# Designing a nanobody against an AbiEii/AbiGii family toxin

The target is a bacterial nucleotidyl transferase of the AbiEii/AbiGii toxin family. Its site combines a helical surface with neighbouring loops and offers both hydrophobic and acidic side chains.

Target sequence: MTTAGITPAQQAIATLIAPALDADTYLAGGVAVAIDVGHRTSLDLDLFVGHDFDPERLAERLSVLAPEARVTGRAAGTLHLEVRDVPVSILSYRYPMLAPTRRVQQVPVPVASPQDLACMKVSAIAGRGSAKDFWDLHEMLERMVADSLADLLALYRQKYPVEDVGHAVRSLAYFGDADAAPLPNGLTPARWQEIKKAMRRRVRTL

Starting nanobody: QVQLVESGGGLVQPGRSLRLSCAASGYTLKNKVAAWYRQAPGKQRELVASIFPSGSTQYADSVKGRFTISRDNGKNTVYLQMNSLKPEDTAVYYCNVLGLDYWGQGTQVTVSS

Here is the predicted structure of the unmutated complex.
């Protein structure tokens, strides 16, 4: 028995490492979106915490629980690991939560709300959007995470300290970076064109 | 400075209705996404309903069709009309603006025969 969007390997690793994580740690990113939507597989466990942490000390605690874990990167507020071939990222993320995290059956850590996930995807696209990010966001909007892009941007302004949404809006209609890379598994070129067309239409109606 | 005052809760029988009010001061609701949350004993606070500056509304699946969120910007007030109440709706209800980390005392709703 598996929960759609998270693999048994990912479930096992999240369960193994959860005792080392602060109680307010939550799952977001592609796996969290896939739990809600079921449209694709995401490979990384992206875990977030609402305060700073010491990545060296966290790595030490994780090494007790998972001696085979391999640190693949660290920086202020950031720890990247591989545990039994599962990539894991733990990130400090000090933006307000729009809604409480959720408990999902067979997911051993809380999961970010759909509202928070959608805003985090807008933020990712504003940085450097991939086809996966646009695909995820498109599916969430089609499932009415907000009634319109304008409503989603109202949420975005409440999560992030921006004076206006101009950069995010321009980024939502810019596909150059996403087009420069191969499409993810399960996303056909025809579907990708549909996603781009839908996003252009949403931006035009702002 | 910011105050959010919830009212209108009470003890009611299943199937009955209540109307909650939330008056805000020190903070203007007009251009914000405002919401009602609830927290039952031993559970996490959950988002129940949201209302957007556009007038659009969103609801948790558990309350769709039974609850209606509305607002009166002139009174800086948000409302929650709760119909067909069930024992599972028993909780302290809070209003807030999504992302704001200030909470009022809430108003208790108890649905019990």

All structures and binding effects here are model predictions, so experiments might show something different. Numbering runs sequentially along each chain rather than following an antibody scheme. Mutations are always in the binder, and each candidate is built on and compared with the reference, the best design so far.

## CDR2 and CDR3

Problem: Binder F52 packs against target D151 and L155, and binder S54 hydrogen-bonds to D151. What consequence does F52->T/S54->K have for binding?

Solution: Predicted binding becomes weaker, and the candidate has no reliable pose. Losing the aromatic ring or the short hydrogen-bonding side chain could each be responsible.

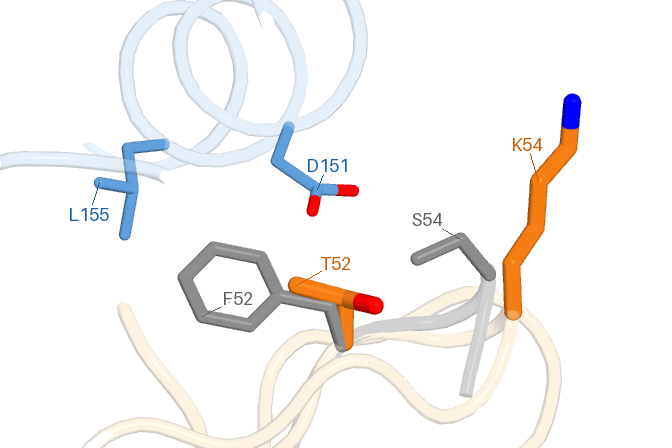
F52->T/S54->K is overlaid on the reference pose near target D151 and L155, with old side chains gray, new ones orange and target residues blue. Throughout, dashed lines are the polar contacts of just the one model drawn; some don't hold up in repeat predictions, and the text doesn't count them.

Problem: Binder S56 rests against target D147 and hydrogen-bonds to D151. With S56->R, would the complex be more or less stable?

Solution: Far less stable in the model, with no convincing placement. Although arginine complements aspartate in charge, it is probably too large here.

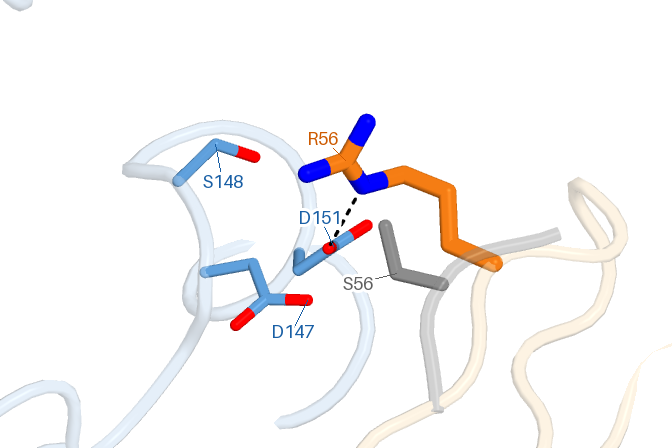
S56->R is shown with target D147, S148 and D151.

Problem: In CDR3, V97 grazes target Q158, while binder L98 packs against target L98 and makes a backbone hydrogen bond to Q158. Evaluate V97->N/L98->I: better, worse or equivalent?

Solution: A much worse predicted binder, without a dependable pose. Added polarity at 97 or branching near the backbone at 98 may disturb the loop.

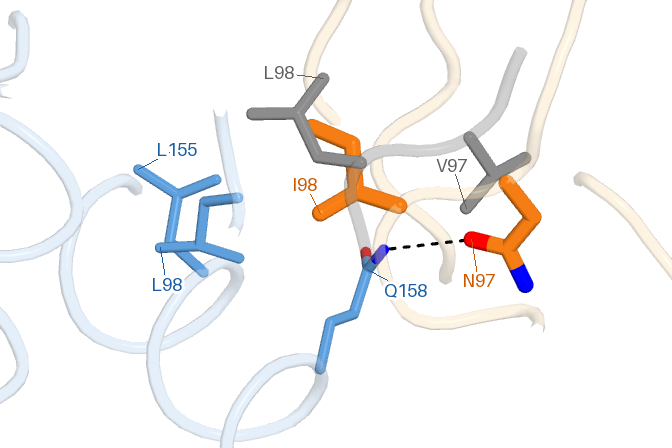
V97->N/L98->I is shown with target L98, L155 and Q158.

Problem: Binder F52 covers target D151 and L155, and binder L98 meets target L98 and Q158. Is binding worse or better with F52->L/L98->Y?

Solution: Far worse, the model predicts, and docking is uncertain. Leucine offers less surface than phenylalanine and tyrosine needs more room than leucine, but their effects cannot be separated.

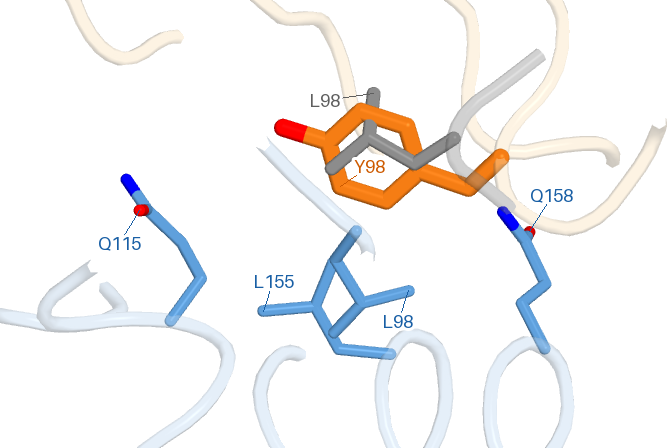
L98->Y is overlaid on the reference pose near target L98, Q115, L155 and Q158.

Problem: Binder S56 contacts target D147 and D151, while binder Q58 hydrogen-bonds to D147 and the M144 backbone. Is the S56->T/Q58->N candidate worse than the reference?

Solution: Yes, it is predicted to be much worse, with no trustworthy pose. Threonine's extra methyl or asparagine's shorter reach may upset the hydrogen bonds.

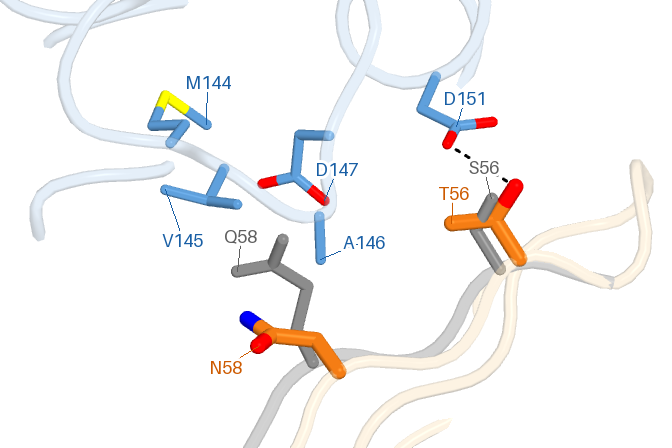
S56->T/Q58->N is shown with target M144, V145, D147 and D151.

## CDR1

Problem: Binder N31 only brushes target Q158. What is N31->D likely to do to binding?

Solution: Likely enhance it, according to the model, so this candidate becomes the reference. D31 makes the same marginal contact, which leaves the gain unexplained.

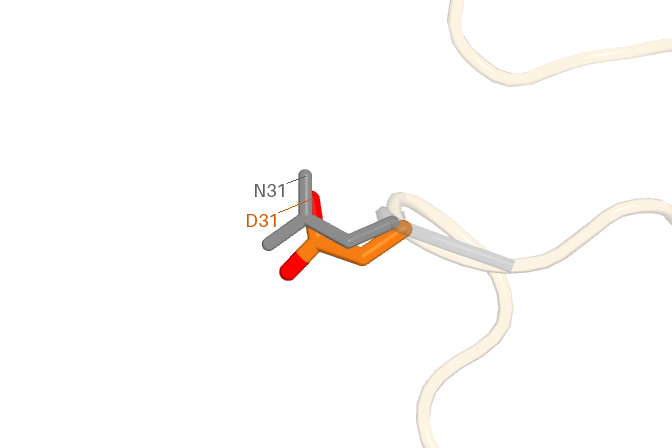
N31->D is shown, with no target residue close enough to draw.

Problem: Binder A34 has no steady contact with the target. What consequence does A34->V have for binding?

Solution: Predicted binding becomes stronger, and V34 joins D31 in the reference. Valine makes no lasting contact either. It might steady the nanobody beside V33, which does touch the target.

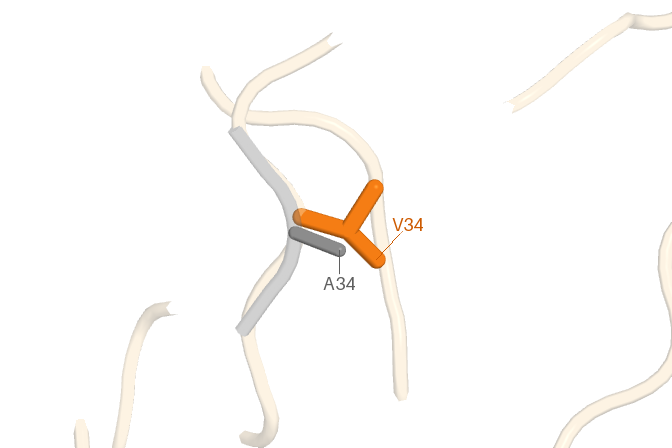
A34->V is shown, with no target residue in drawing range.

## CDR2 and the target helix

Problem: Binder S54 and S56 both hydrogen-bond to target D151, and S56 also touches D147. Would S54->N/S56->D make the complex more or less stable?

Solution: Much less stable by prediction, with no well-defined pose. Both replacements are larger than serine, and D56 would put a negative charge beside the target's aspartates.

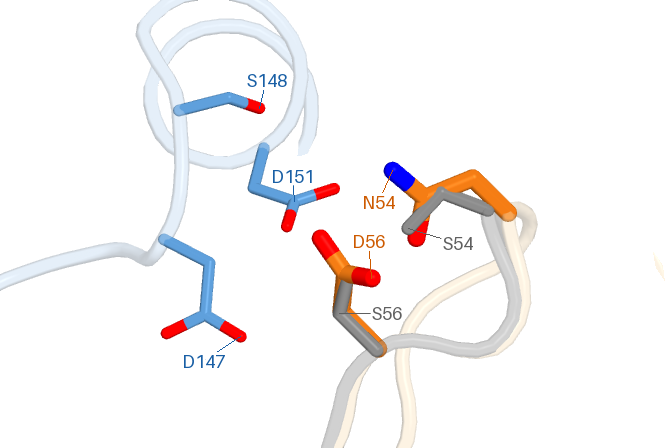
S54->N/S56->D is overlaid on the reference pose near target D147, S148 and D151.

Problem: Binder P53 packs against target A154. Evaluate P53->W: better, worse or equivalent?

Solution: A far worse binder in the model, which cannot place it reliably. Tryptophan may crowd the helix, and the loop may miss proline's rigidity.

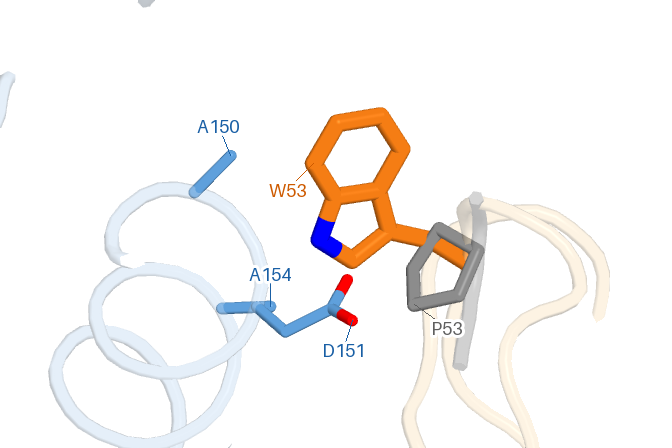
P53->W is overlaid on the reference pose near target A150, D151 and A154.

Problem: The hydroxyl of binder S54 hydrogen-bonds to target D151. Is binding worse or better with S54->W alone?

Solution: Predicted binding is far worse, and no clear pose emerges. Together with the lysine and asparagine candidates, this suggests that the position suits a small hydrogen-bond donor.

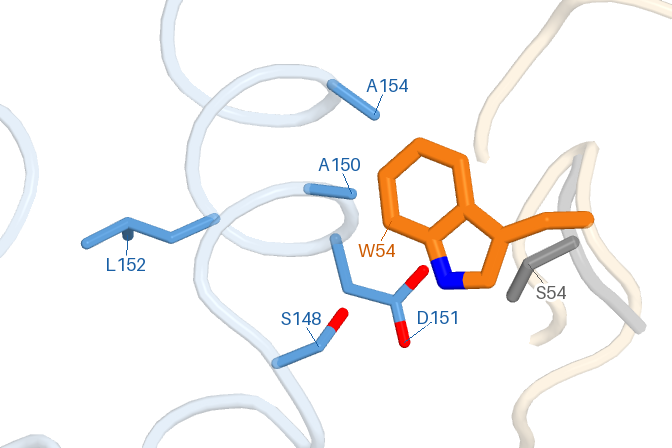
S54->W is overlaid on the reference pose near target S148, A150, D151 and A154.

Problem: Binder F52 lies against target D151 and L155, and binder V97 skims Q158. Is the F52->P/V97->L candidate worse than the reference?

Solution: Yes, much worse in the prediction, with uncertain placement. Proline removes the aromatic face and constrains the backbone, though L97 may contribute too.

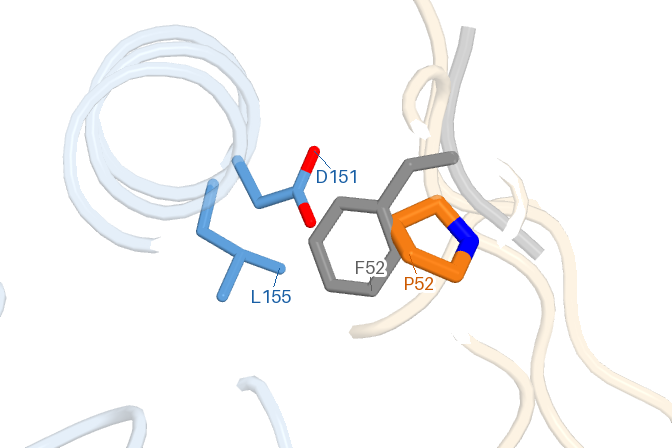
F52->P is shown with target D151 and L155.

## Binder positions 58 and 98

Problem: In the reference, Q58 hydrogen-bonds to target D147 and the backbone of M144 and V145. Binder L98 contacts target L98 and Q158. What is Q58->K/L98->M likely to do to binding?

Solution: Likely enhance it, the model indicates, and both mutations enter the reference. K58 keeps the M144 bond, loses the V145 bond and forms a salt bridge with D147. M98 retains leucine's contacts and also reaches target L155. Either charge pairing or added packing could explain the gain.

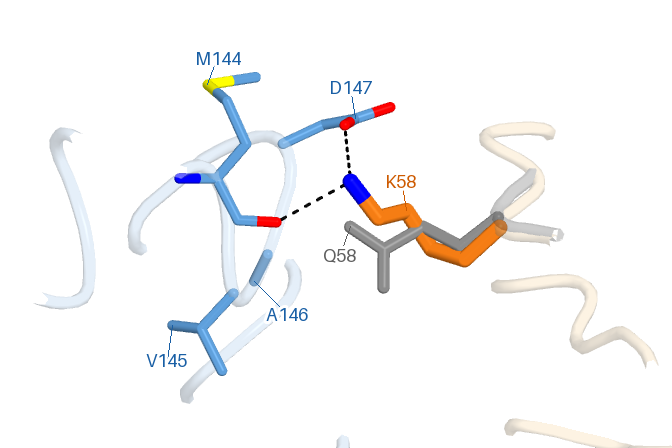
Q58->K is shown with target M144, V145, A146 and D147.

Problem: Binder M98 packs against target L98 and L155, with a backbone hydrogen bond to Q158. What consequence does M98->L have when K58 stays?

Solution: Predicted binding becomes far weaker. Leucine keeps the contacts with target L98 and Q158 but loses L155, and binder P53 gaining contact with target A154 does not compensate. This isolates methionine's value, probably the reach of its flexible, unbranched chain.

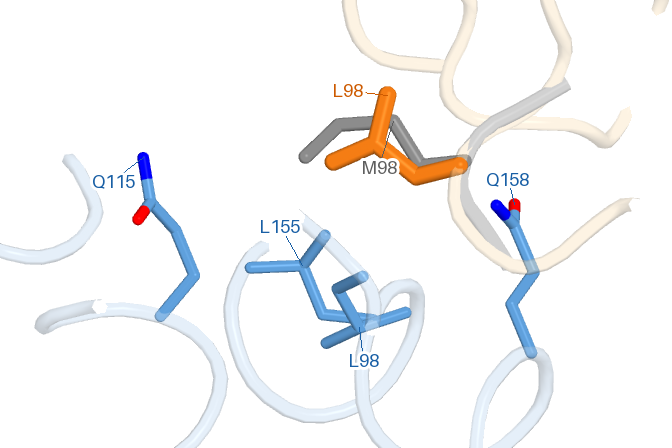
M98->L is shown with target L98, Q115, L155 and Q158.

## Across the binding loops

Problem: Binder V33 packs against target A154, L155 and Q158 and makes a backbone hydrogen bond to Q158. Binder F52 covers D151 and L155. Would V33->L/F52->L make the complex more or less stable?

Solution: Far less stable as modelled, without a credible pose. Both positions stay hydrophobic, so shape probably matters, though neither mutation is tested alone.

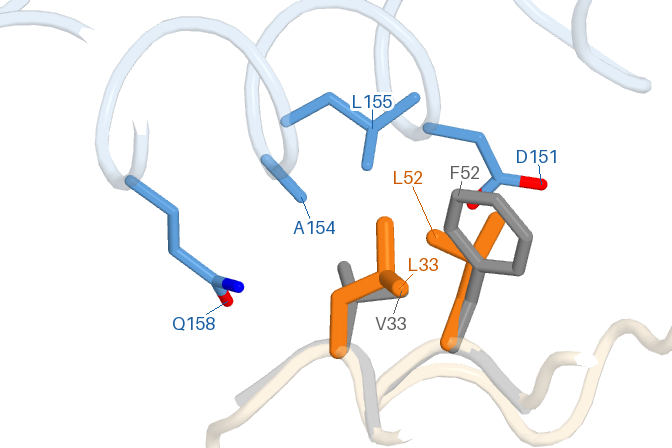
V33->L/F52->L is overlaid on the reference pose near target D151, A154, L155 and Q158.

Problem: Binder D31 lightly touches target Q158, and binder S54 hydrogen-bonds to D151. Evaluate D31->Y/S54->K: better, worse or equivalent?

Solution: A much worse predicted binder, with docking unresolved. The candidate gives up the favorable aspartate and again enlarges position 54, and either could be costly.

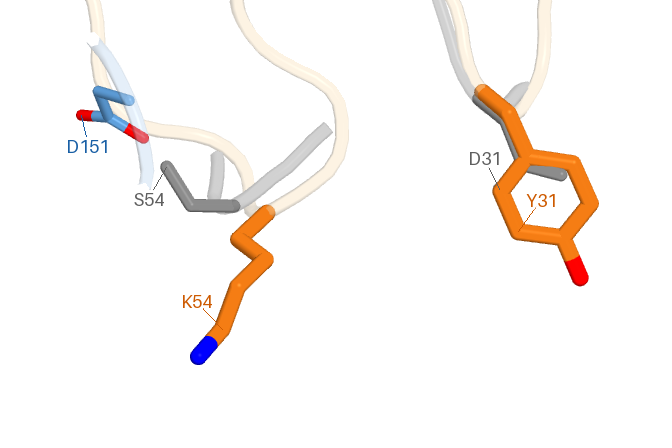
D31->Y/S54->K is overlaid on the reference pose near target D151.

Problem: Binder V33 and M98 both contact target L155 and Q158, with V33 also touching A154 and M98 touching target L98. Is binding worse or better with V33->Y/M98->I?

Solution: Far worse by prediction, and no pose is dependable. Tyrosine may overfill valine's space, while isoleucine may lack methionine's reach.

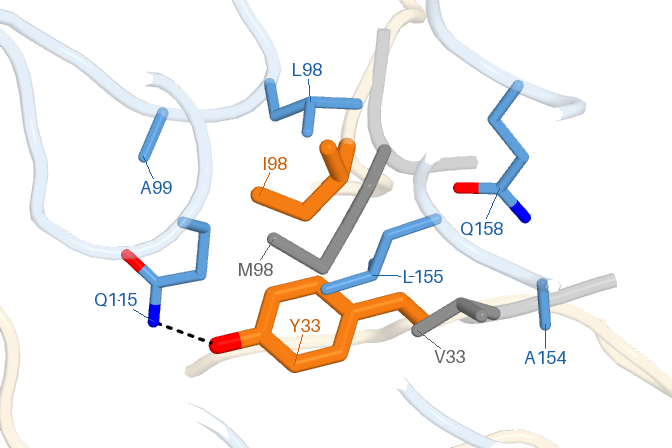
V33->Y/M98->I is shown with target L98, A154, L155 and Q158.

Problem: Binder D31 sits at the fringe of target Q158, and binder F52 packs against D151 and L155. Is the D31->Y/F52->W candidate worse than the reference?

Solution: Yes, it is computed to be far worse, with no secure placement. Tryptophan preserves aromatic character but may be too large, and losing D31 clouds that reading.

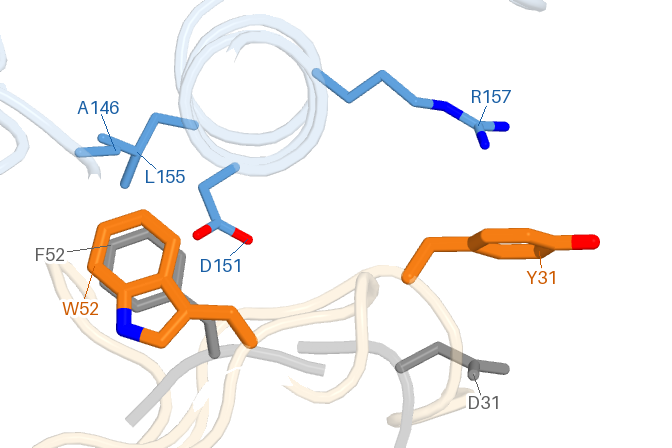
D31->Y/F52->W is shown with target A146, D151, L155 and R157.

Problem: Binder M98 spans target L98 and L155 and bonds to Q158 through its backbone. What is M98->T likely to do to binding?

Solution: Likely diminish it greatly, the model predicts. Like leucine, threonine keeps the contacts with target L98 and Q158 but misses L155, while binder P53 picks up target A154. The shared loss suggests that reaching L155 matters.

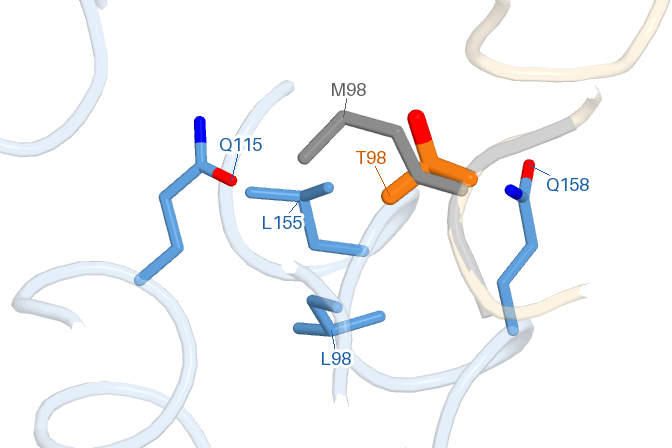
M98->T is shown with target L98, Q115, L155 and Q158.

## What the target wants from a binder

The best design carries N31->D/A34->V/Q58->K/L98->M. It is predicted to bind far better than the starting nanobody, with a confidently modelled interface.

Final sequence: QVQLVESGGGLVQPGRSLRLSCAASGYTLKDKVVAWYRQAPGKQRELVASIFPSGSTKYADSVKGRFTISRDNGKNTVYLQMNSLKPEDTAVYYCNVMGLDYWGQGTQVTVSS

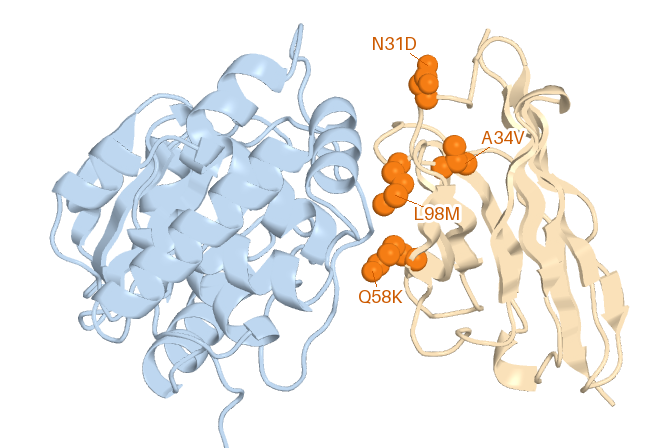
The final complex shows the target in pale blue and the binder in pale orange, with side chains that differ from the start as orange spheres.

The predictions favor closely fitted hydrophobic side chains around target L155: compact V33, aromatic F52 and long, flexible M98. The evidence is most direct for M98, since positions 33 and 52 change only alongside other mutations. Binder V33 and M98 also make backbone hydrogen bonds to target Q158. Framework Y37, never varied, bonds to the backbone of target L98 and packs against P100.

At target D147 and D151, the predictions favor small hydroxyl donors at binder 54 and 56. K58 adds a salt bridge to D147, although its separate benefit is unproven. Binder D31 and V34 help for reasons the contacts do not reveal.

The predictions argue against bulky side chains at binder 53, 54 and 56, even a positively charged one at 56, and against shorter, branched replacements for M98.